User: The target is a helix-turn-helix transcriptional regulator from Bacteroidota.

Target sequence: MPVMLSAVVEAKKEELGVTQKGLASILGIGAPKLSQILNGKRDPDVGFLKSLHQKLGIDGNFILEKV

Starting nanobody, numbered sequentially along the chain: QVQLVESGGGSVQAGGSLRLSCAASGNIFSRSILGWFRQAPGKEREGVAALLSSSGRAYYADSVKGRFTVSLDNAKNTVYLQMNSLKPEDTALYYCAAERLERNSSGRYGPSTSYWGQGTQVTVSA

Predicted starting complex, target first:
């Protein structure tokens, strides 16, 4: 499980008062895709990282686990 | 202007303990996600531990669960990583980072809301 991304998702769900499905909608992706990324079954793609930054203000470097 | 300064790294034998500190020069931890990362030579950087300062909820990589503990002393603007039962595979450069959850004065999120330390080396001998 991606540690930083999990923390980000929980923090933003609390801040915005939304479910994980609601957060997926804000990010413009399906709830299954978000779940797979959070489970480590799918890697974040560029579109996901752009949505995190544009919609939620999260620096992609903070959640990426490679350099 | 806020900077993160890490300390407490060093060399230790397997089974030993170290406590890393990450001090902020300003009050940035009260509404932040606080993270510890590590990177060993030739490997990808990985997230080790995270702490939501608002709730106190902590997250750990499976490889460190039960051995590492992240904590915050908000009054001292310092986050800690207590590392027990250290193994040679824990050898890495350890980074502290913070991601602010609040928008800046222009109402935007961006790289200016992320803070990174310089890294402190932890070396664990067999």
């Amino acid at each position: 499980m991606p540690v930083m991304l999990s923390a980000v998702v929980e923090a933003k769900k609390e801040e915005l008062g939304v479910t994980q499905k609601g957060l997926a909608s804000i990010l413009g992706i399906g709830a299954p895709k978000l779940s797979q990324i959070l489970n480590g079954k799918r890697d974040p793609d560029v579109g996901f990282l752009k949505s995190l930054h544009q919609k939620l203000g999260i620096d992609g470097n903070f959640i990426l686990e490679k350099v | 202007q806020v900077q993160l300064v890490e300390s407490g790294g060093g060399s230790v034998q397997a089974g030993g303990s170290l406590r890393l500190s990450c001090a902020a020069s300003g009050n940035i931890f009260s509404r932040s996600i606080l993270g510890w990362f590590r990177q060993a030579p030739g490997k990808e950087r990985e997230g080790v531990a995270a702490l939501l300062s608002s709730s106190g909820r902590a997250y750990y990589a499976d490889s460190v669960k039960g051995r590492f503990t992240v904590s915050l002393d908000n009054a001292k603007n310092t986050v800690y990583l207590q590392m027990n039962s250290l193994k040679p595979e824990d050898t890495a450069l350890y980074y502290c980072a913070a991601e602010r959850l609040e928008r800046n004065s222009s109402g935007r999120y961006g790289p200016s809301t992320s803070y990174w330390g310089q890294g402190t080396q932890v070396t664990v001998s067999a």

Model: Every structure and effect on binding described here comes from prediction, not from laboratory measurement.

User: What does Y109L do in the binder's CDR3?

Model: Tyr109 hydrogen-bonds to the target's Lys12 and Glu15 and rests against Leu56 and Gly57. The mutation is computed to be unfavorable. Leucine keeps only a contact with Glu15, and in this setting it seems to gain too little in exchange. The starting design remains the current lead.

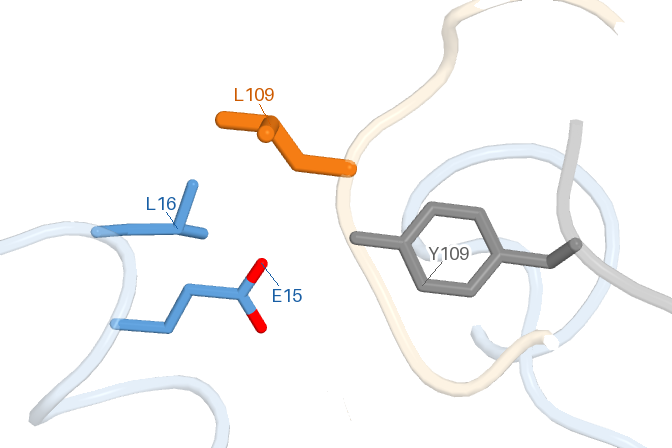
Y109L near the target's Glu15 and Leu16, with the old binder laid onto the new pose and the old side chain gray, the new one orange and target residues blue. The close-ups each come from a single predicted structure, whose polar contacts are dashed; the text follows the consensus of the predictions, so the two can differ.

User: What about R57K in CDR2?

Model: Arg57 forms a salt bridge with the target's Glu10. The predicted effect is neutral, so the lead stays. Lysine keeps the positive charge but only grazes Glu10, which suggests the bridge adds little here.

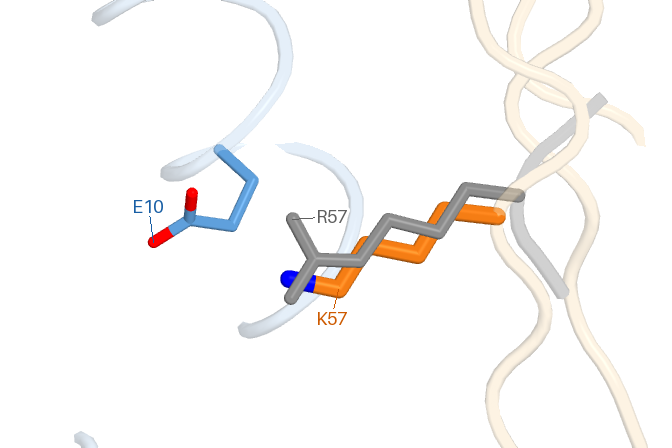
R57K beside the target's Glu10.

User: And Y109V?

Model: This again replaces the tyrosine spanning the target's Lys12, Glu15, Leu56 and Gly57. The modelled interaction is about unchanged, and the lead stays. Valine holds on to Leu56, while the binder's Ser112 gains hydrogen bonding to the backbone of the target's Gly57. Tyrosine's hydrogen bonds therefore appear replaceable.

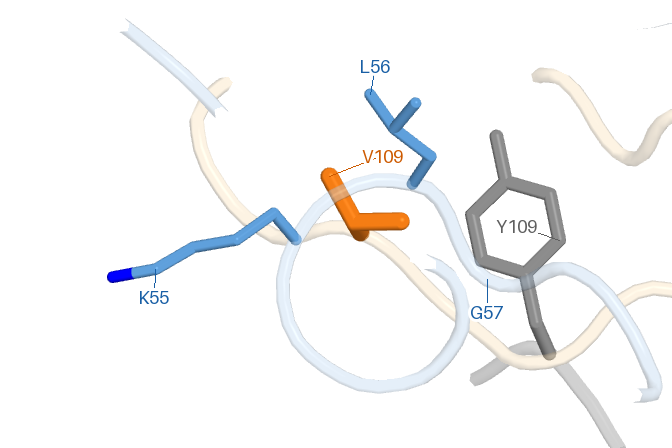
Y109V with the target's Lys55, Leu56 and Gly57, the old binder laid onto the new pose.

User: How does I33M in CDR1 fare?

Model: Ile33 sits against a nonpolar patch formed by the target's Ala7, Val8, Ala11 and Phe62. The variant underperforms in silico and is dropped. Methionine loses Ala11, and its long, flexible chain probably fits this surface less snugly than compact isoleucine.

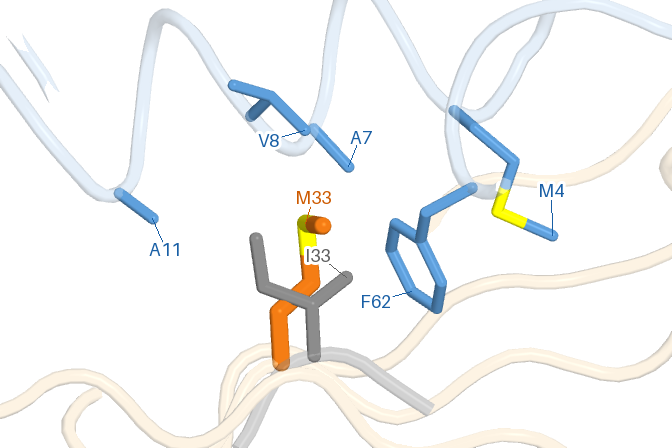
I33M among the target's Met4, Ala7, Val8, Ala11 and Phe62.

User: What if R57K, Y59F and R108V are combined?

Model: In CDR2, Arg57 pairs with the target's Glu10, and Tyr59 lies on Ser6, Ala7 and Glu10. Arg108 in CDR3 has no lasting contact. The modelled interaction gets stronger, making this the current lead.

Lys57 now forms salt bridges with the target's Glu10 and Glu14, Phe59 keeps tyrosine's partners, and Val108 stays clear of the target. The binder's Ser55 also gains a hydrogen bond to Glu14. Better engagement of these acidic residues may help, but this variant cannot credit any single mutation.

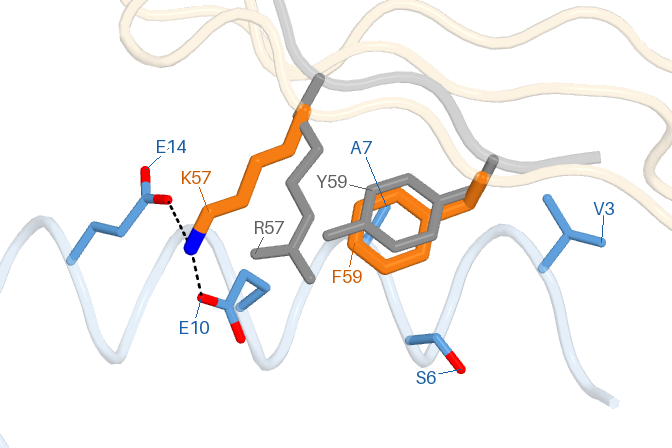
Y59F and R57K with the target's Val3, Ser6, Ala7, Glu10 and Glu14.

User: What happens with I33L on this lead?

Model: Ile33 still covers the target's Ala7, Val8, Ala11 and Phe62. The predicted effect is strongly negative, so isoleucine stays. Leucine loses Ala11, and the binder's Leu52 and Lys57 let go of the target's Ala7 and Glu14, respectively. Since leucine and isoleucine are the same size, branching close to the backbone probably matters here.

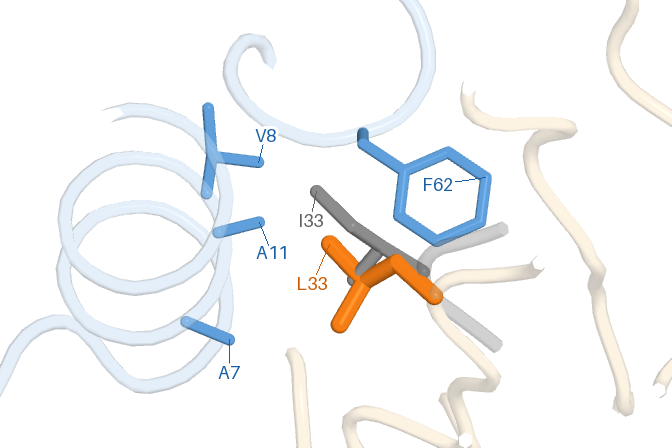
I33L against the target's Ala7, Val8, Ala11 and Phe62.

User: How about F59Y, E99F and G110S together?

Model: Phe59 lies on the target's Ser6, Ala7 and Glu10. In CDR3, Glu99 hydrogen-bonds to the backbone of the target's Asp59 and touches Phe62, while Gly110 brushes Gly57. The combination is computed to be unfavorable and is set aside.

Tyr59 keeps the same partners, Phe99 meets the target's Met4 and Phe62, and Ser110 bonds to the Gly57 backbone. However, the binder shifts, pulling its Ile33 and Phe37 off Phe62. The new contacts may not repay those losses, though no one mutation can be blamed.

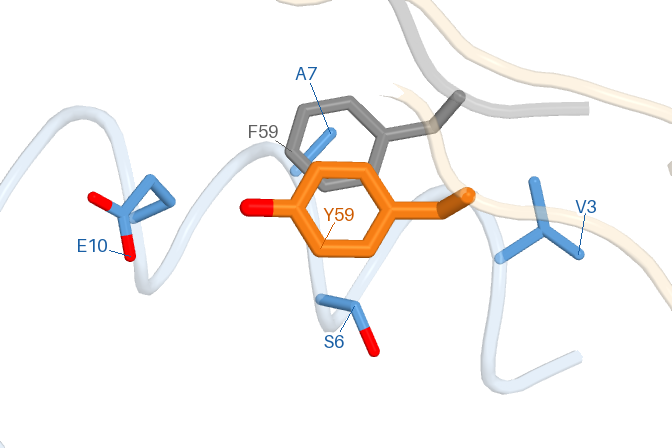
F59Y with the target's Val3, Ser6, Ala7 and Glu10.

User: And I33M with A50L and A98V?

Model: Ile33 occupies the target's nonpolar patch. Ala50 in CDR2 lightly touches the target's Val3, Met4 and Ala7, and Ala98 in CDR3 skims Phe62. This variant underperforms badly in silico, and the lead stands. No reliable pose emerges, so there are no new contacts to interpret. Enlarging both alanines could crowd the interface, but I33M was already unfavorable alone.

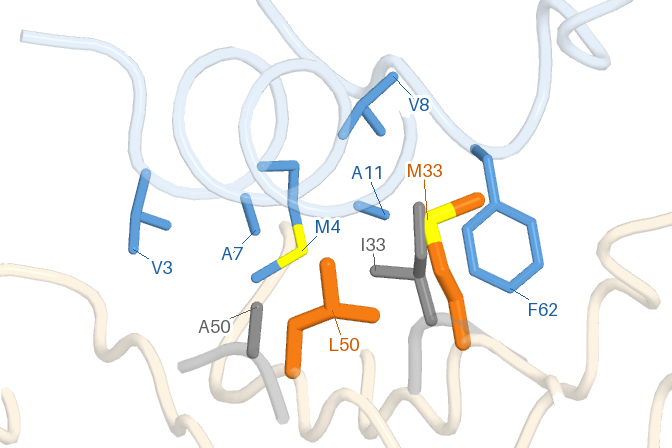
I33M and A50L with the target's Val3, Met4, Ala7, Val8, Ala11 and Phe62.

User: What does F59L do?

Model: The Phe59 ring covers the target's Ser6, Ala7 and Glu10. The modelled interaction gets weaker, so phenylalanine is retained. Leucine reaches Ser6 and Ala7 but not Glu10, and the pose moves. A broad, flat ring likely covers this stretch of helix better.

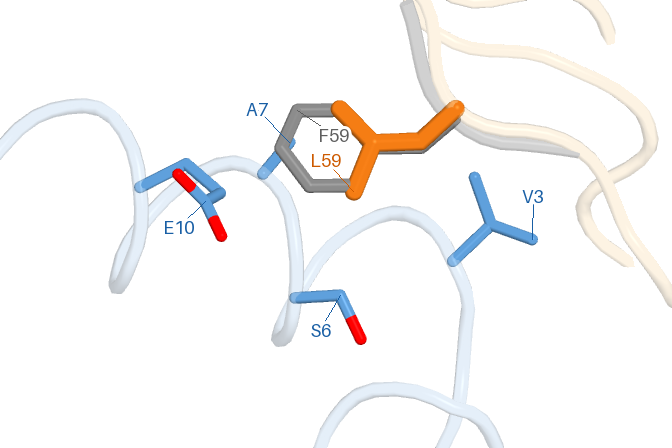
F59L with the target's Val3, Ser6, Ala7 and Glu10, the old binder laid onto the new pose.

User: What about A50K?

Model: Ala50 is just within reach of the target's Val3, Met4 and Ala7. The mutation is computed to be highly unfavorable and is discarded. The prediction cannot place the binder with confidence. A long, charged side chain plausibly finds neither room nor a partner among these nonpolar residues.

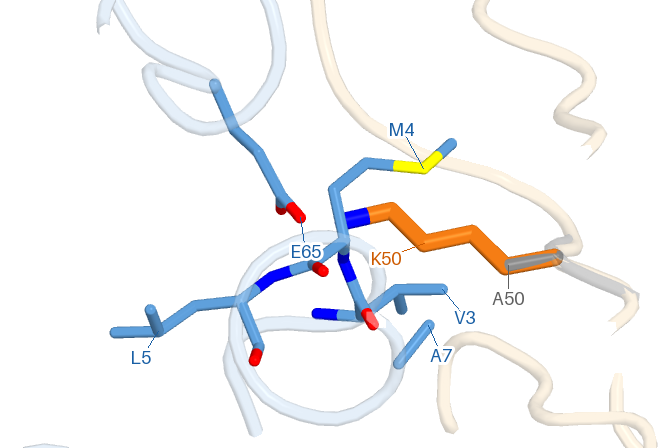
A50K laid onto the earlier design's pose, with the target's Val3, Met4, Leu5, Ala7 and Glu65.

User: And F59Y by itself?

Model: This adds a hydroxyl to the ring lying on the target's Ser6, Ala7 and Glu10. The predicted effect is negative, and the lead is kept. Tyr59 loses Glu10, and the neighboring Lys57 loses its salt bridges to the target's Glu10 and Glu14. This isolates a contribution from Phe59 in the lead, perhaps because a ring without the hydroxyl lets Lys57 settle against the glutamates.

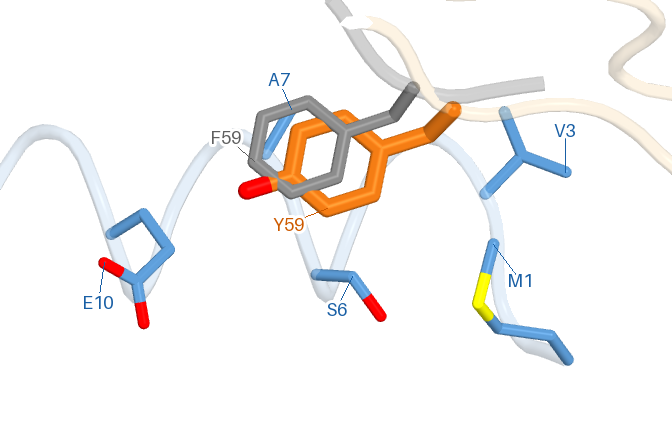
F59Y with the target's Met1, Val3, Ser6, Ala7 and Glu10.

User: What does Y109L do on the current lead?

Model: Here Tyr109 rests on the target's Leu16 and Leu56, without its original hydrogen bonds. The variant outperforms the lead in silico and takes its place.

Leu109 lies against the target's Glu15 and makes backbone hydrogen bonds with Lys12 and Glu15. The binder repositions: Ile33 trades the target's Ala11 and Phe62 for Met4, framework Phe37 moves from Phe62 to Lys66, and Ala50 settles on Val3. The same mutation was unfavorable in the starting design, so its value apparently depends on the rest of the binder.

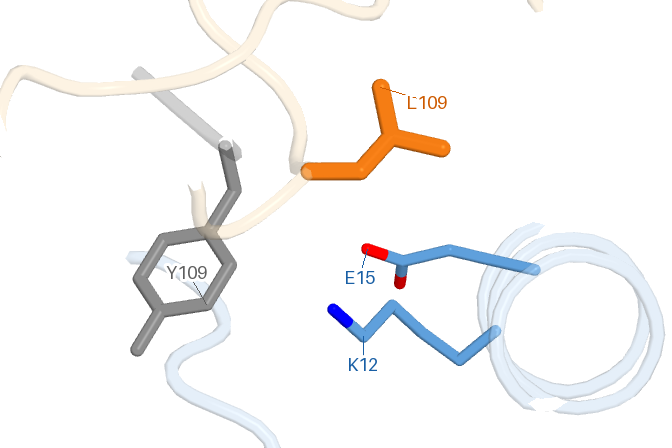
Y109L with the target's Lys12 and Glu15, the old binder laid onto the new pose.

User: What about E99L, R103P and L109Y, all in CDR3?

Model: Glu99 now touches the target's Phe62 and forms a salt bridge with Lys66. Arg103 pairs with Glu15, and Leu109 engages Lys12 and Glu15. The modelled interaction gets weaker, leaving the lead in place.

Leu99 contacts the target's Ile58 and Phe62, Pro103 has no stable partner, and Tyr109 returns to Leu56 as the pose shifts. Losing these salt bridges is a plausible cost, although the mutations' effects cannot be separated.

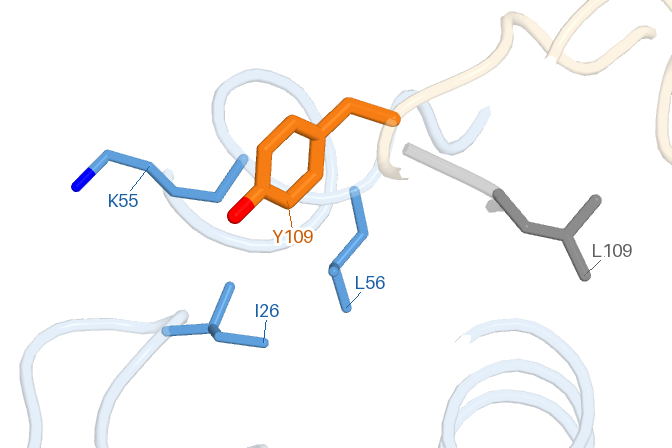
L109Y with the target's Ile26, Lys55 and Leu56, the old binder laid onto the new pose.

User: How do I33L, E99I and S114Q fare together?

Model: Ile33 sits on the target's Met4, Ala7 and Val8, Glu99 engages Phe62 and Lys66, and Ser114 in CDR3 grazes Lys66. The predicted effect is strongly negative, so none is carried forward.

The pose changes, Leu33 loses the target's Met4, Ile99 contacts Ile58 and Phe62 with no salt bridge, and Gln114 only skims Asp59 and Phe62. I33L was very unfavorable alone in an earlier lead, so it may account for part of the decline.

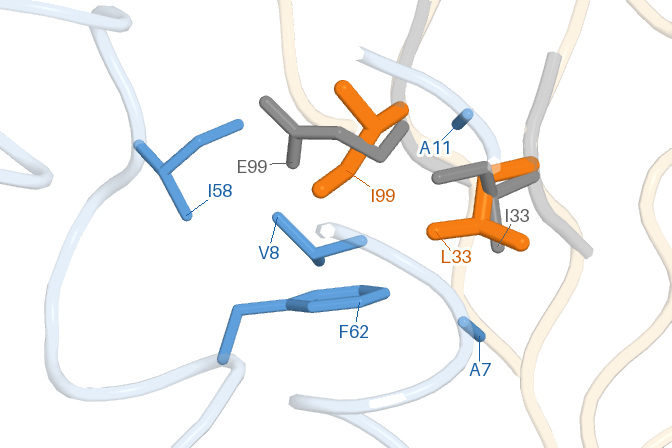
I33L and E99I with the target's Ala7, Val8, Ala11, Ile58 and Phe62, the old binder laid onto the new pose.

User: And E99D?

Model: Glu99 leans on the target's Phe62 and pairs with Lys66. The mutation is computed to be favorable, and this variant becomes the current lead. Aspartate keeps both contacts. Framework Arg45 gains a hydrogen bond to the backbone of the target's Glu65, while Leu109 loses its bond to Glu15. A shorter acid may hold the salt bridge with less flexibility, but the contacts do not clearly explain the gain.

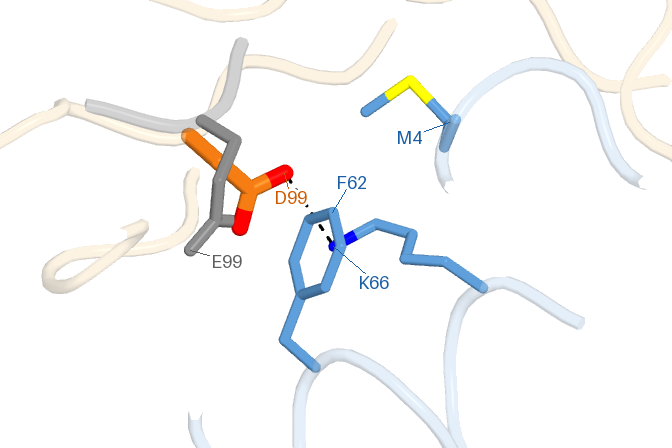
E99D with the target's Met4, Phe62 and Lys66.

User: What about L34T, L52N and D99Y?

Model: Leu34 in CDR1 brushes the target's Met4, Leu52 in CDR2 covers Glu10 and Ala11, and Asp99 engages Phe62 and Lys66. The modelled interaction gets much weaker, and the variant is dropped.

Thr34 stays marginal, Asn52 only grazes the target's Ala11, and Tyr99 keeps Phe62 without the salt bridge. The binder's Ser114 also loses its hydrogen bond to Lys66. Giving up both nonpolar cover and charge pairing probably hurts, in unknown proportions.

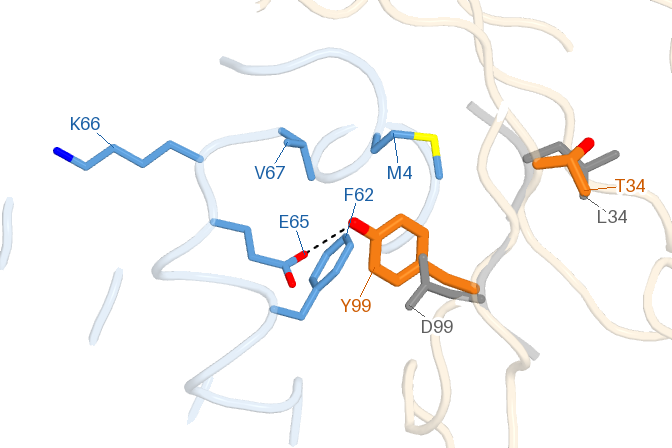
D99Y and L34T with the target's Met4, Phe62, Glu65, Lys66 and Val67.

User: Which design comes out best overall?

Model: The E99D lead, which carries R57K, Y59F, E99D, R108V and Y109L. It far outperforms the starting design in silico, and its interface is predicted with confidence.

Final sequence: QVQLVESGGGSVQAGGSLRLSCAASGNIFSRSILGWFRQAPGKEREGVAALLSSSGKAFYADSVKGRFTVSLDNAKNTVYLQMNSLKPEDTALYYCAADRLERNSSGVLGPSTSYWGQGTQVTVSA

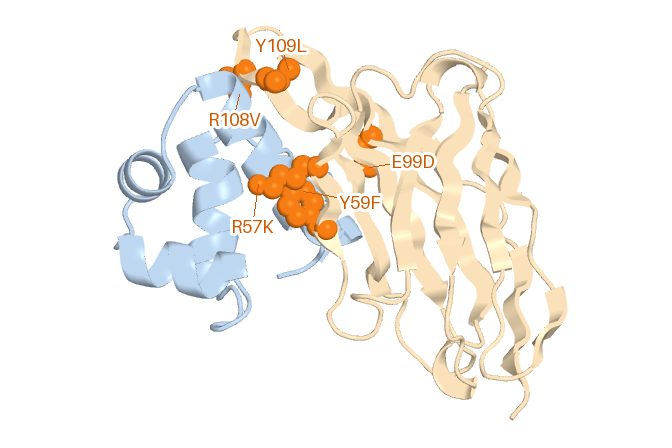
The whole final complex, with the target pale blue, the binder pale orange and side chains that differ from the start as orange spheres.

User: What does this target want from a binder?

Model: The predictions favor closely fitted nonpolar side chains along the target's first helix: isoleucine at binder position 33 against Met4, Ala7 and Val8, a small alanine at 50 against Val3 and Met4, and phenylalanine at 59 across Val3, Ser6, Ala7 and Glu10. The binder's Leu52 and Pro111 extend this cover to Ala11 and to Ile58 and Phe62, though neither is varied alone.

Around that core, they favor complementary polar groups. The binder's Lys57 pairs with the target's Glu10, Ser54 and Ser55 bond to Glu14, and Arg103 pairs with Glu15. Aspartate at 99 meets the target's Lys66, supported by the binder's Phe37, Ser114 and Trp116. Leucine at 109 is favored only in the later context.

The predictions argue against leucine or methionine at 33, lysine and probably other bulky residues at 50, and leucine or tyrosine at 59. Every variant with a nonpolar or aromatic residue at 99 also underperforms, although each carries other mutations too.